# Exploring a minibinder against a TPM domain

The starting design is a 72-residue minibinder that lays its first strand alongside a strand of its target, a TPM domain-containing protein from Chitinophagales.

Target sequence: MAIPQTFLSSEDRELIVYAIREAEKQSPGEIRVYFERHCKIDPMGRAVQLFDKLKMNATAERSGILIYVAYIDHVFAIIGDEGINAKVPANFWDETKTVMQDFFQKGKFREGLVEGINLSGGQLSKFFTSGKLDKNEISDDIVMGDE

Starting design: MFYLYLGFRDKDGKILYPGFYIDPENLKEDVDAFMEEYKEAFKDYSEEEREKIRQNKLGLAEIAALLAAALQ

The predicted pose of the binder on its target:
Amino acid sequence: MAIPQTFLSSEDRELIVYAIREAEKQSPGEIRVYFERHCKIDPMGRAVQLFDKLKMNATAERSGILIYVAYIDHVFAIIGDEGINAKVPANFWDETKTVMQDFFQKGKFREGLVEGINLSGGQLSKFFTSGKLDKNEISDDIVMGDE
Amino acid sequence: MFYLYLGFRDKDGKILYPGFYIDPENLKEDVDAFMEEYKEAFKDYSEEEREKIRQNKLGLAEIAALLAAALQ
């Protein structure tokens, strides 16, 4: 995969982190991006703690994805539950990647990252909200405020 | 230069994965090595399902690489 060259200051980095956090708040609960500046313990241990704390291990379809980032320490820890790989198509991430890359080609790095988070969260929610809606459709239609 | 732990939670709830430094030109090779090293964890999946898993792992690694570029 080719990644465009970026030239970002530390101030730009913090703005991007802030923008991604704001976008994640609007995303459904199936995908979460969690930022810390530093990770004081084992990164996967931290990611497991967060996965449990955010109740991502309790989804009926085993569908949670946590992207943990210690951005000053330069570490990712990603946990995808077993169900996510059995449910989503092989090309699921292609659109998100393309959208992010298209924004990056225009020099719109923050916008591309925010849109990527929103798109992937919305698409992932459709796979698992559709399953829940089929099971609890009337209740979910009444209480959902996504629209 | 971000390091990525690319986790998979198996049917028993155990998380298995290697870690690797993110190199956008080497992600496919890293994911392919992950799939081979942990092939026993995927033995109960069909070949079609394993390919979905491979492509989803690659997609997540690529998303991480894009985030890493923006955060450096």

The paired strands share backbone hydrogen bonds from target His74 to Gly80. The binder's second helix lies across target Phe76 and a helical surface that includes Trp93, Lys97 and Met100. Nothing here is measured: all structures and binding effects come from computation.

## 1. Y3F + Y5N + L66M

Binder Tyr3 pairs with the target strand, Tyr5 rests on target Pro43, Met44, Val75 and Ala77, and Leu66 touches target Ile3 and the helix around Met100. What does changing them together do?

Predicted affinity decreases sharply. Phe3 reaches target Pro43 and Met44 but loses its backbone bond to His74, Asn5 loses its bond to Phe76, and Met66 leaves Ile3. Frayed strand pairing may be responsible.

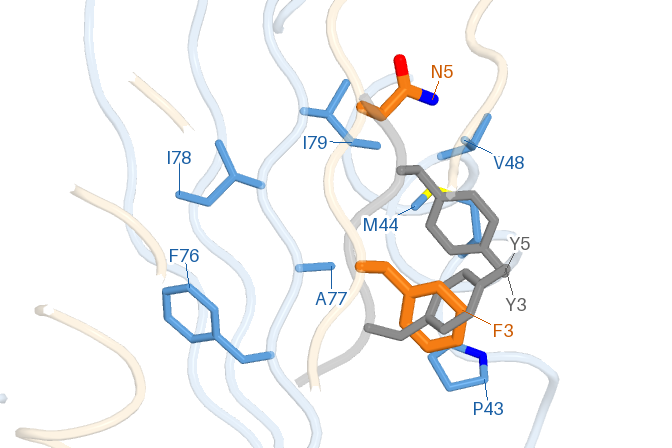
Y5N and Y3F near target Met44 and Phe76, with the old binder overlaid on the new pose, old side chains gray, new ones orange and target residues blue. Dashes in these pictures mark polar contacts in a single prediction; the text follows the consensus of the predictions, so the two can differ.

## 2. L71R

Binder Leu71 only grazes target Arg13, Phe35, Val69 and Tyr71. How does arginine fare there?

The variant is predicted to bind far more weakly, with no reliable placement on the target. A long, charged side chain probably fits poorly beside these largely nonpolar residues and another arginine.

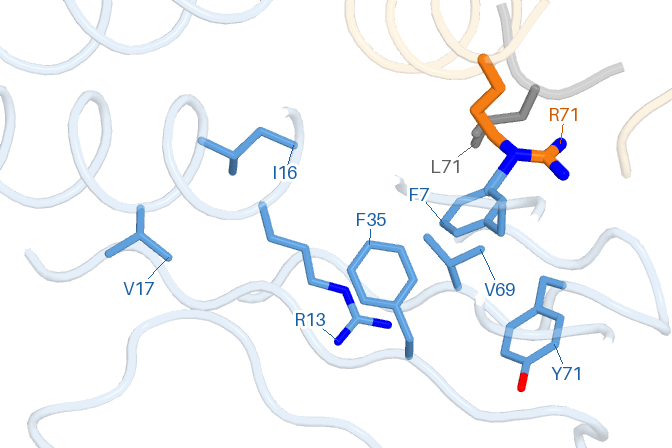
L71R with target Arg13, Phe35, Val69 and Tyr71.

## 3. R9Y

Binder Arg9 forms a salt bridge with target Asp81 and a backbone bond with Gly80, but sits near the like-charged Arg62. What happens with tyrosine?

Predicted affinity increases, and R9Y becomes the current lead. Tyr9 settles against target Phe51 and Ile79. Nonpolar packing and relief from repulsion plausibly outweigh the lost bonds here.

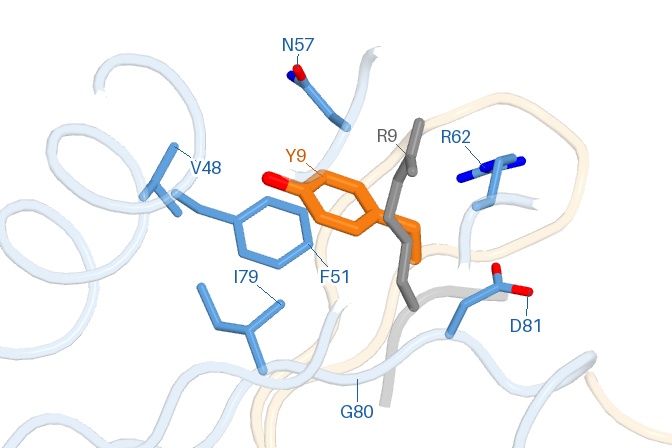
R9Y with target Phe51, Arg62, Ile79 and Asp81.

## 4. L6M + I63L + L67I

Binder Leu6 touches target Ile78, Ile63 meets Trp93, Thr96 and Lys97, and Leu67 lies against Phe76 and Leu113. Does reshaping these hydrophobic side chains matter?

The combination is expected to reduce affinity. Met6 hardly reaches Ile78, Leu63 trades Thr96 and Lys97 for Met100, and Ile67 keeps the same partners. Shape appears to count even when the chemistry stays similar.

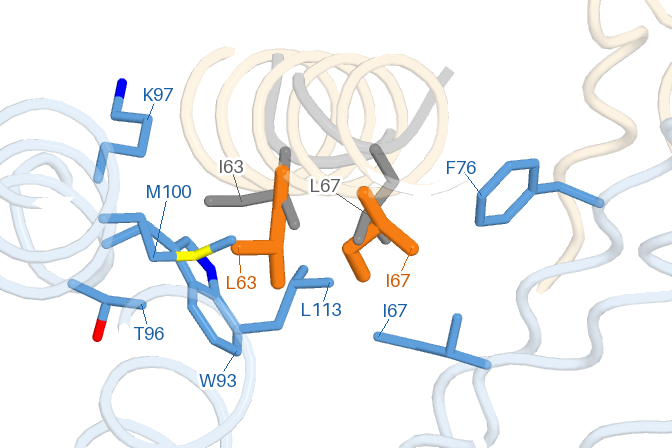
I63L and L67I with target Phe76, Trp93, Met100 and Leu113.

## 5. G7A

Binder Gly7 makes a backbone hydrogen bond with target Ile78. What does a methyl group do here?

The variant is predicted to bind much more weakly. Ala7 gains contact with target Met44 and a backbone bond to Gly80, but binder Leu4, Phe8 and Ile22 each lose a contact. The methyl may shift the strand at its neighbors' expense.

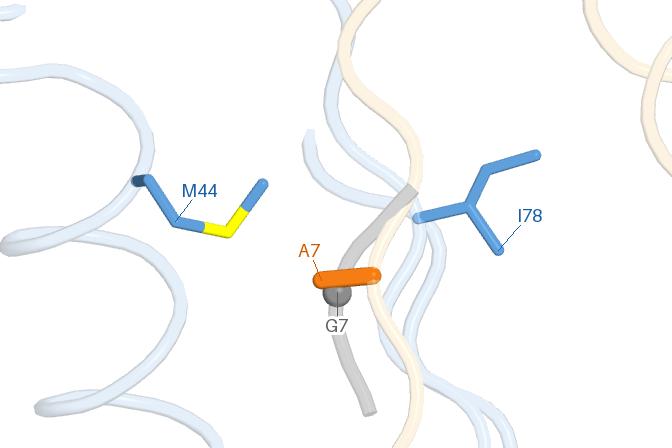
G7A with target Met44 and Ile78.

## 6. F2S + Y45L + L60W

Binder Phe2 covers target His74, Val75 and Phe76, Tyr45 touches Glu82 and Ala86, and Leu60 meets Ile78 and Trp93. How does this redistribution of bulk play out?

Predicted affinity falls steeply, and no dependable complex emerges. Serine may leave a gap, or tryptophan may crowd the interface, but the swaps cannot be judged separately.

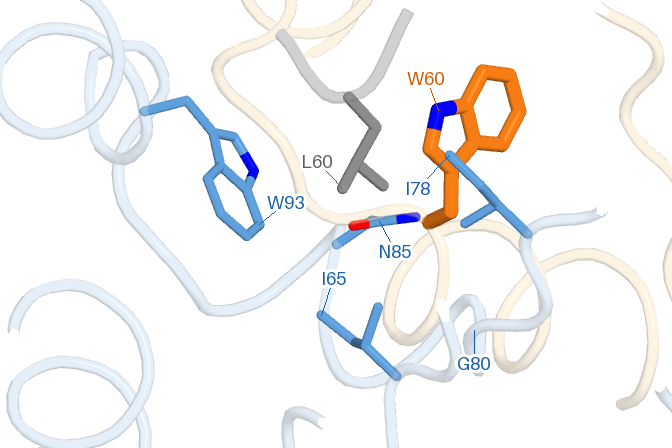
L60W overlaid on the earlier design's pose, with target Ile65, Ile78 and Trp93.

## 7. F2W + Y9R + L67M

Binder Phe2 lies on target His74 through Phe76, Tyr9 on Phe51 and Ile79, and Leu67 on Phe76 and Leu113. What follows when tryptophan and methionine arrive as arginine returns?

These swaps are expected to enhance affinity, making this variant the current lead. Trp2 extends to target Val69 and Tyr71, Met67 keeps leucine's partners, and Arg9 restores the Asp81 salt bridge. Since arginine alone did less well than tyrosine, the gain probably involves Trp2's broader packing, Met67's flexibility or both.

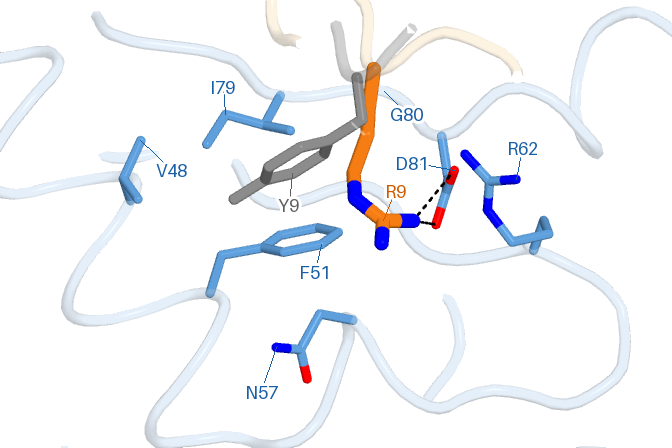
Y9R with target Phe51, Asn57, Arg62 and Asp81.

## 8. D12N

Binder Asp12 sits in a loop without lasting target contact. Does its charge matter?

Predicted affinity is essentially unchanged, and the current lead stays. Asn12 also makes no stable contact, which likely explains the indifference.

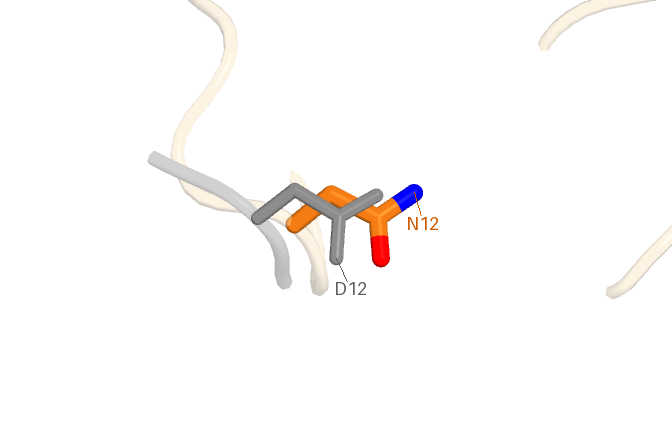
D12N, with no target residue close enough to draw.

## 9. Q72N

The binder's last residue, Gln72, shares a backbone hydrogen bond with target Leu8. What comes of shortening its side chain?

The variant is predicted to bind about as tightly, so the swap is not kept. Asn72 bonds through its backbone to target Arg13 instead, apparently an even trade.

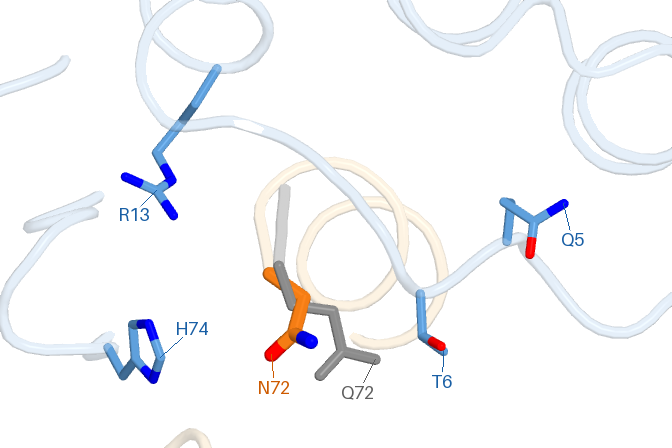
Q72N with target Gln5, Thr6, Arg13 and His74.

## 10. L4E + K11S + M67Y

Binder Leu4 rests on target Phe76 and Ile78, Lys11 touches Glu82, and Met67 meets Phe76 and Leu113. How do more polar or differently sized side chains fare?

A large decrease in affinity is predicted, and the binder's position becomes uncertain. Burying glutamate against nonpolar residues is a plausible cause, as is crowding by tyrosine.

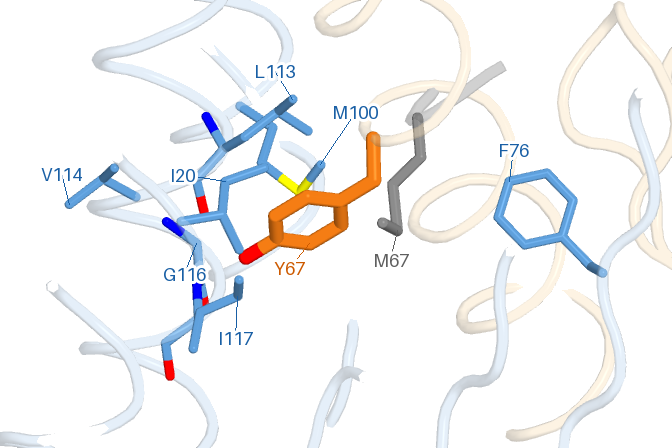
M67Y overlaid on the earlier design's pose, with target Phe76, Met100 and Leu113.

## 11. L71Y

Binder Leu71 now touches target Ile16 and bonds through its backbone to Arg13. What does an aromatic ring do here?

The swap is expected to reduce affinity greatly, leaving no trustworthy binding arrangement. Tyrosine and arginine are both larger and more polar than leucine, so limited nonpolar space could explain both results.

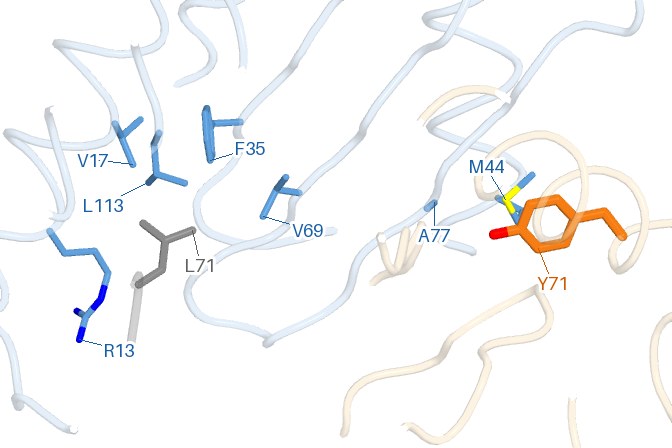
L71Y overlaid on the earlier design's pose, with target Arg13, Val17, Phe35 and Val69.

## 12. L6F + D10I + A64G

Binder Leu6 meets target Ile78, Asp10 makes a backbone hydrogen bond to Arg62, and Ala64 touches Phe76. Where do these swaps take the design?

Predicted affinity drops far below that of the current lead, without a convincing bound structure. Phenylalanine may overfill its site, isoleucine removes a negative charge near target Arg62, and glycine may loosen the helix.

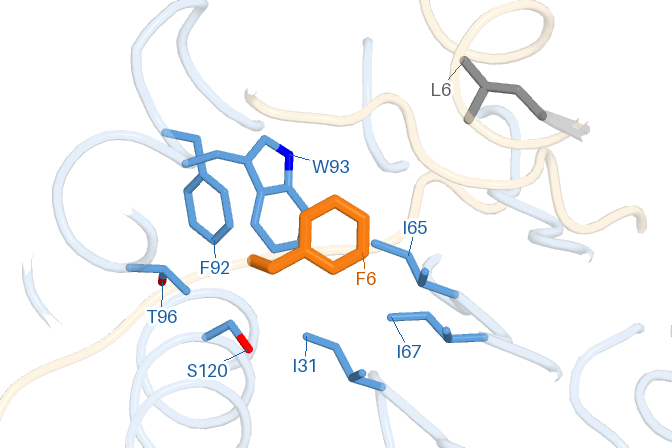
L6F overlaid on the earlier design's pose, with target Ile65, Ile67, Phe92 and Trp93.

## 13. G59T

Binder Gly59, in the second helix, just brushes target Trp93. What does adding a side chain do?

The variant is predicted to bind far more weakly and cannot be placed with confidence. Glycine probably lets the helix approach Trp93 closely, whereas branched threonine could obstruct it.

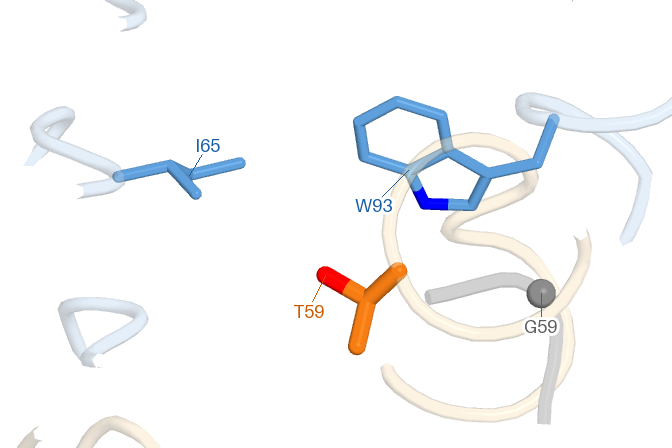
G59T overlaid on the earlier design's pose, with target Ile65 and Trp93.

## 14. D30E + Q55K + K57M

Binder Gln55 touches target Ala90, while Asp30 and Lys57 have no persistent target partners. What effect do these peripheral swaps have?

Predicted affinity increases, and the variant becomes the current lead. Lys55 still touches Ala90, and Glu30 and Met57 make no lasting contact, so their own contacts do not explain the gain. The helix may settle differently, since binder Lys52 now reaches target Val88 and Pro89, and Glu62 reaches Met1.

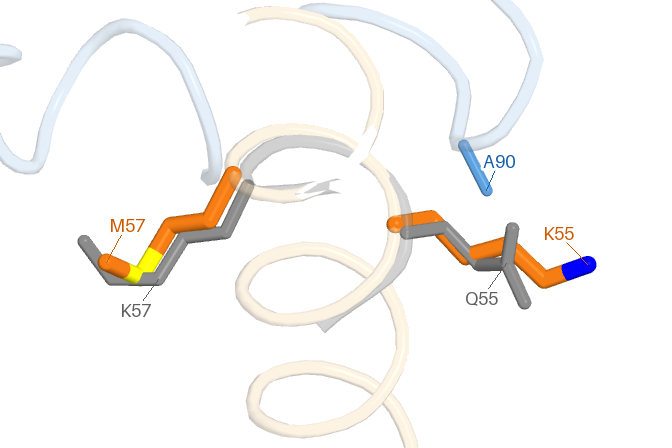
Q55K and K57M with target Ala90.

## 15. P24N + E62L + L66I

Binder Pro24 touches target Ile3, Glu62 meets Met1 and forms a salt bridge with Lys97, and Leu66 spans Ile3, Lys97, Met100, Gln101 and Phe104. How does this region respond?

Much weaker binding is predicted. Asn24 leaves the target, Leu62 touches Lys97 without a salt bridge, and Ile66 retains only Met100 and Phe104. Losing both the charge pair and the grip on the target's N-terminus probably contributes.

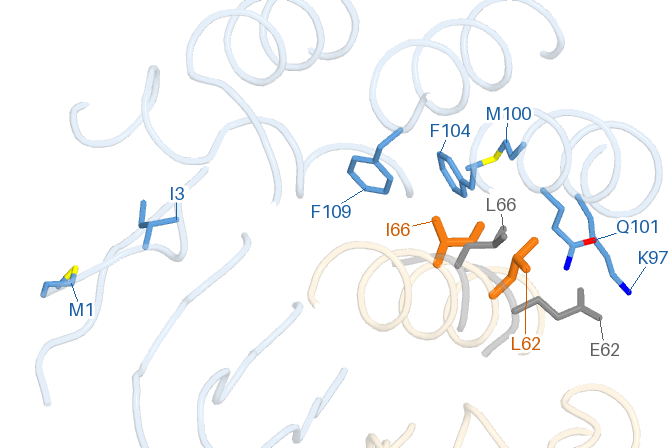
L66I and E62L with target Met1, Ile3, Lys97, Met100 and Phe104.

## 16. Y3N + K55M + Q72W

Binder Tyr3 pairs with target His74 and Phe76, Lys55 touches Ala90, and Gln72 now only skims Gln5, Leu8 and Arg13. What does this combination bring?

Predicted affinity decreases. Asn3 and Met55 preserve the old contacts, while Trp72 covers target Val69, Tyr71 and His74 through Phe76. It may compete with binder Trp2, which loses target Tyr71, and binder Leu4 and Leu6 also slip off Ile78.

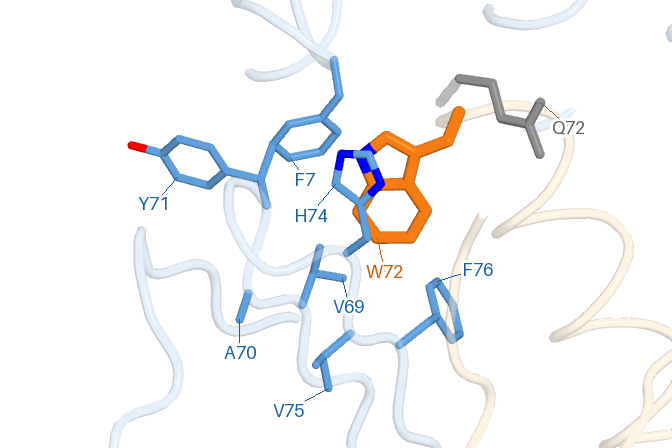
Q72W with target Val69, Tyr71, His74, Val75 and Phe76.

## What this target wants

The best design is variant 14, which carries F2W + D30E + Q55K + K57M + L67M and is predicted to bind far more tightly than the start.

Final design: MWYLYLGFRDKDGKILYPGFYIDPENLKEEVDAFMEEYKEAFKDYSEEEREKIRKNMLGLAEIAALMAAALQ

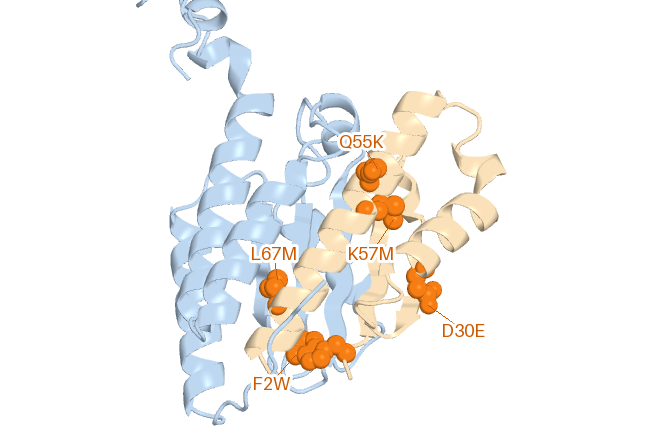
The final complex, with the target pale blue, the binder pale orange and side chains that differ from the start as orange spheres.

The predictions favor a binder strand paired closely with target His74 through Glu82. It carries a large aromatic at position 2, leucines at 4 and 6 against target Ile78, tyrosine at 5 and glycine at 7. Position 9 accommodates either tyrosine's packing or arginine's salt bridge.

Along the helix, the favored design has Gly59 beside target Trp93, Glu62 opposite Lys97, and well-fitted nonpolar residues at 60, 63, 64, 66 and 67 covering target Phe76, Trp93, Met100 and Leu113. Many of these preferences rest on combined swaps and remain tentative.

The clearest predicted penalties come from adding side chains at binder positions 7 and 59, or putting a larger, more polar residue in place of Leu71. Conservative swaps at 12 and 72 appear tolerated.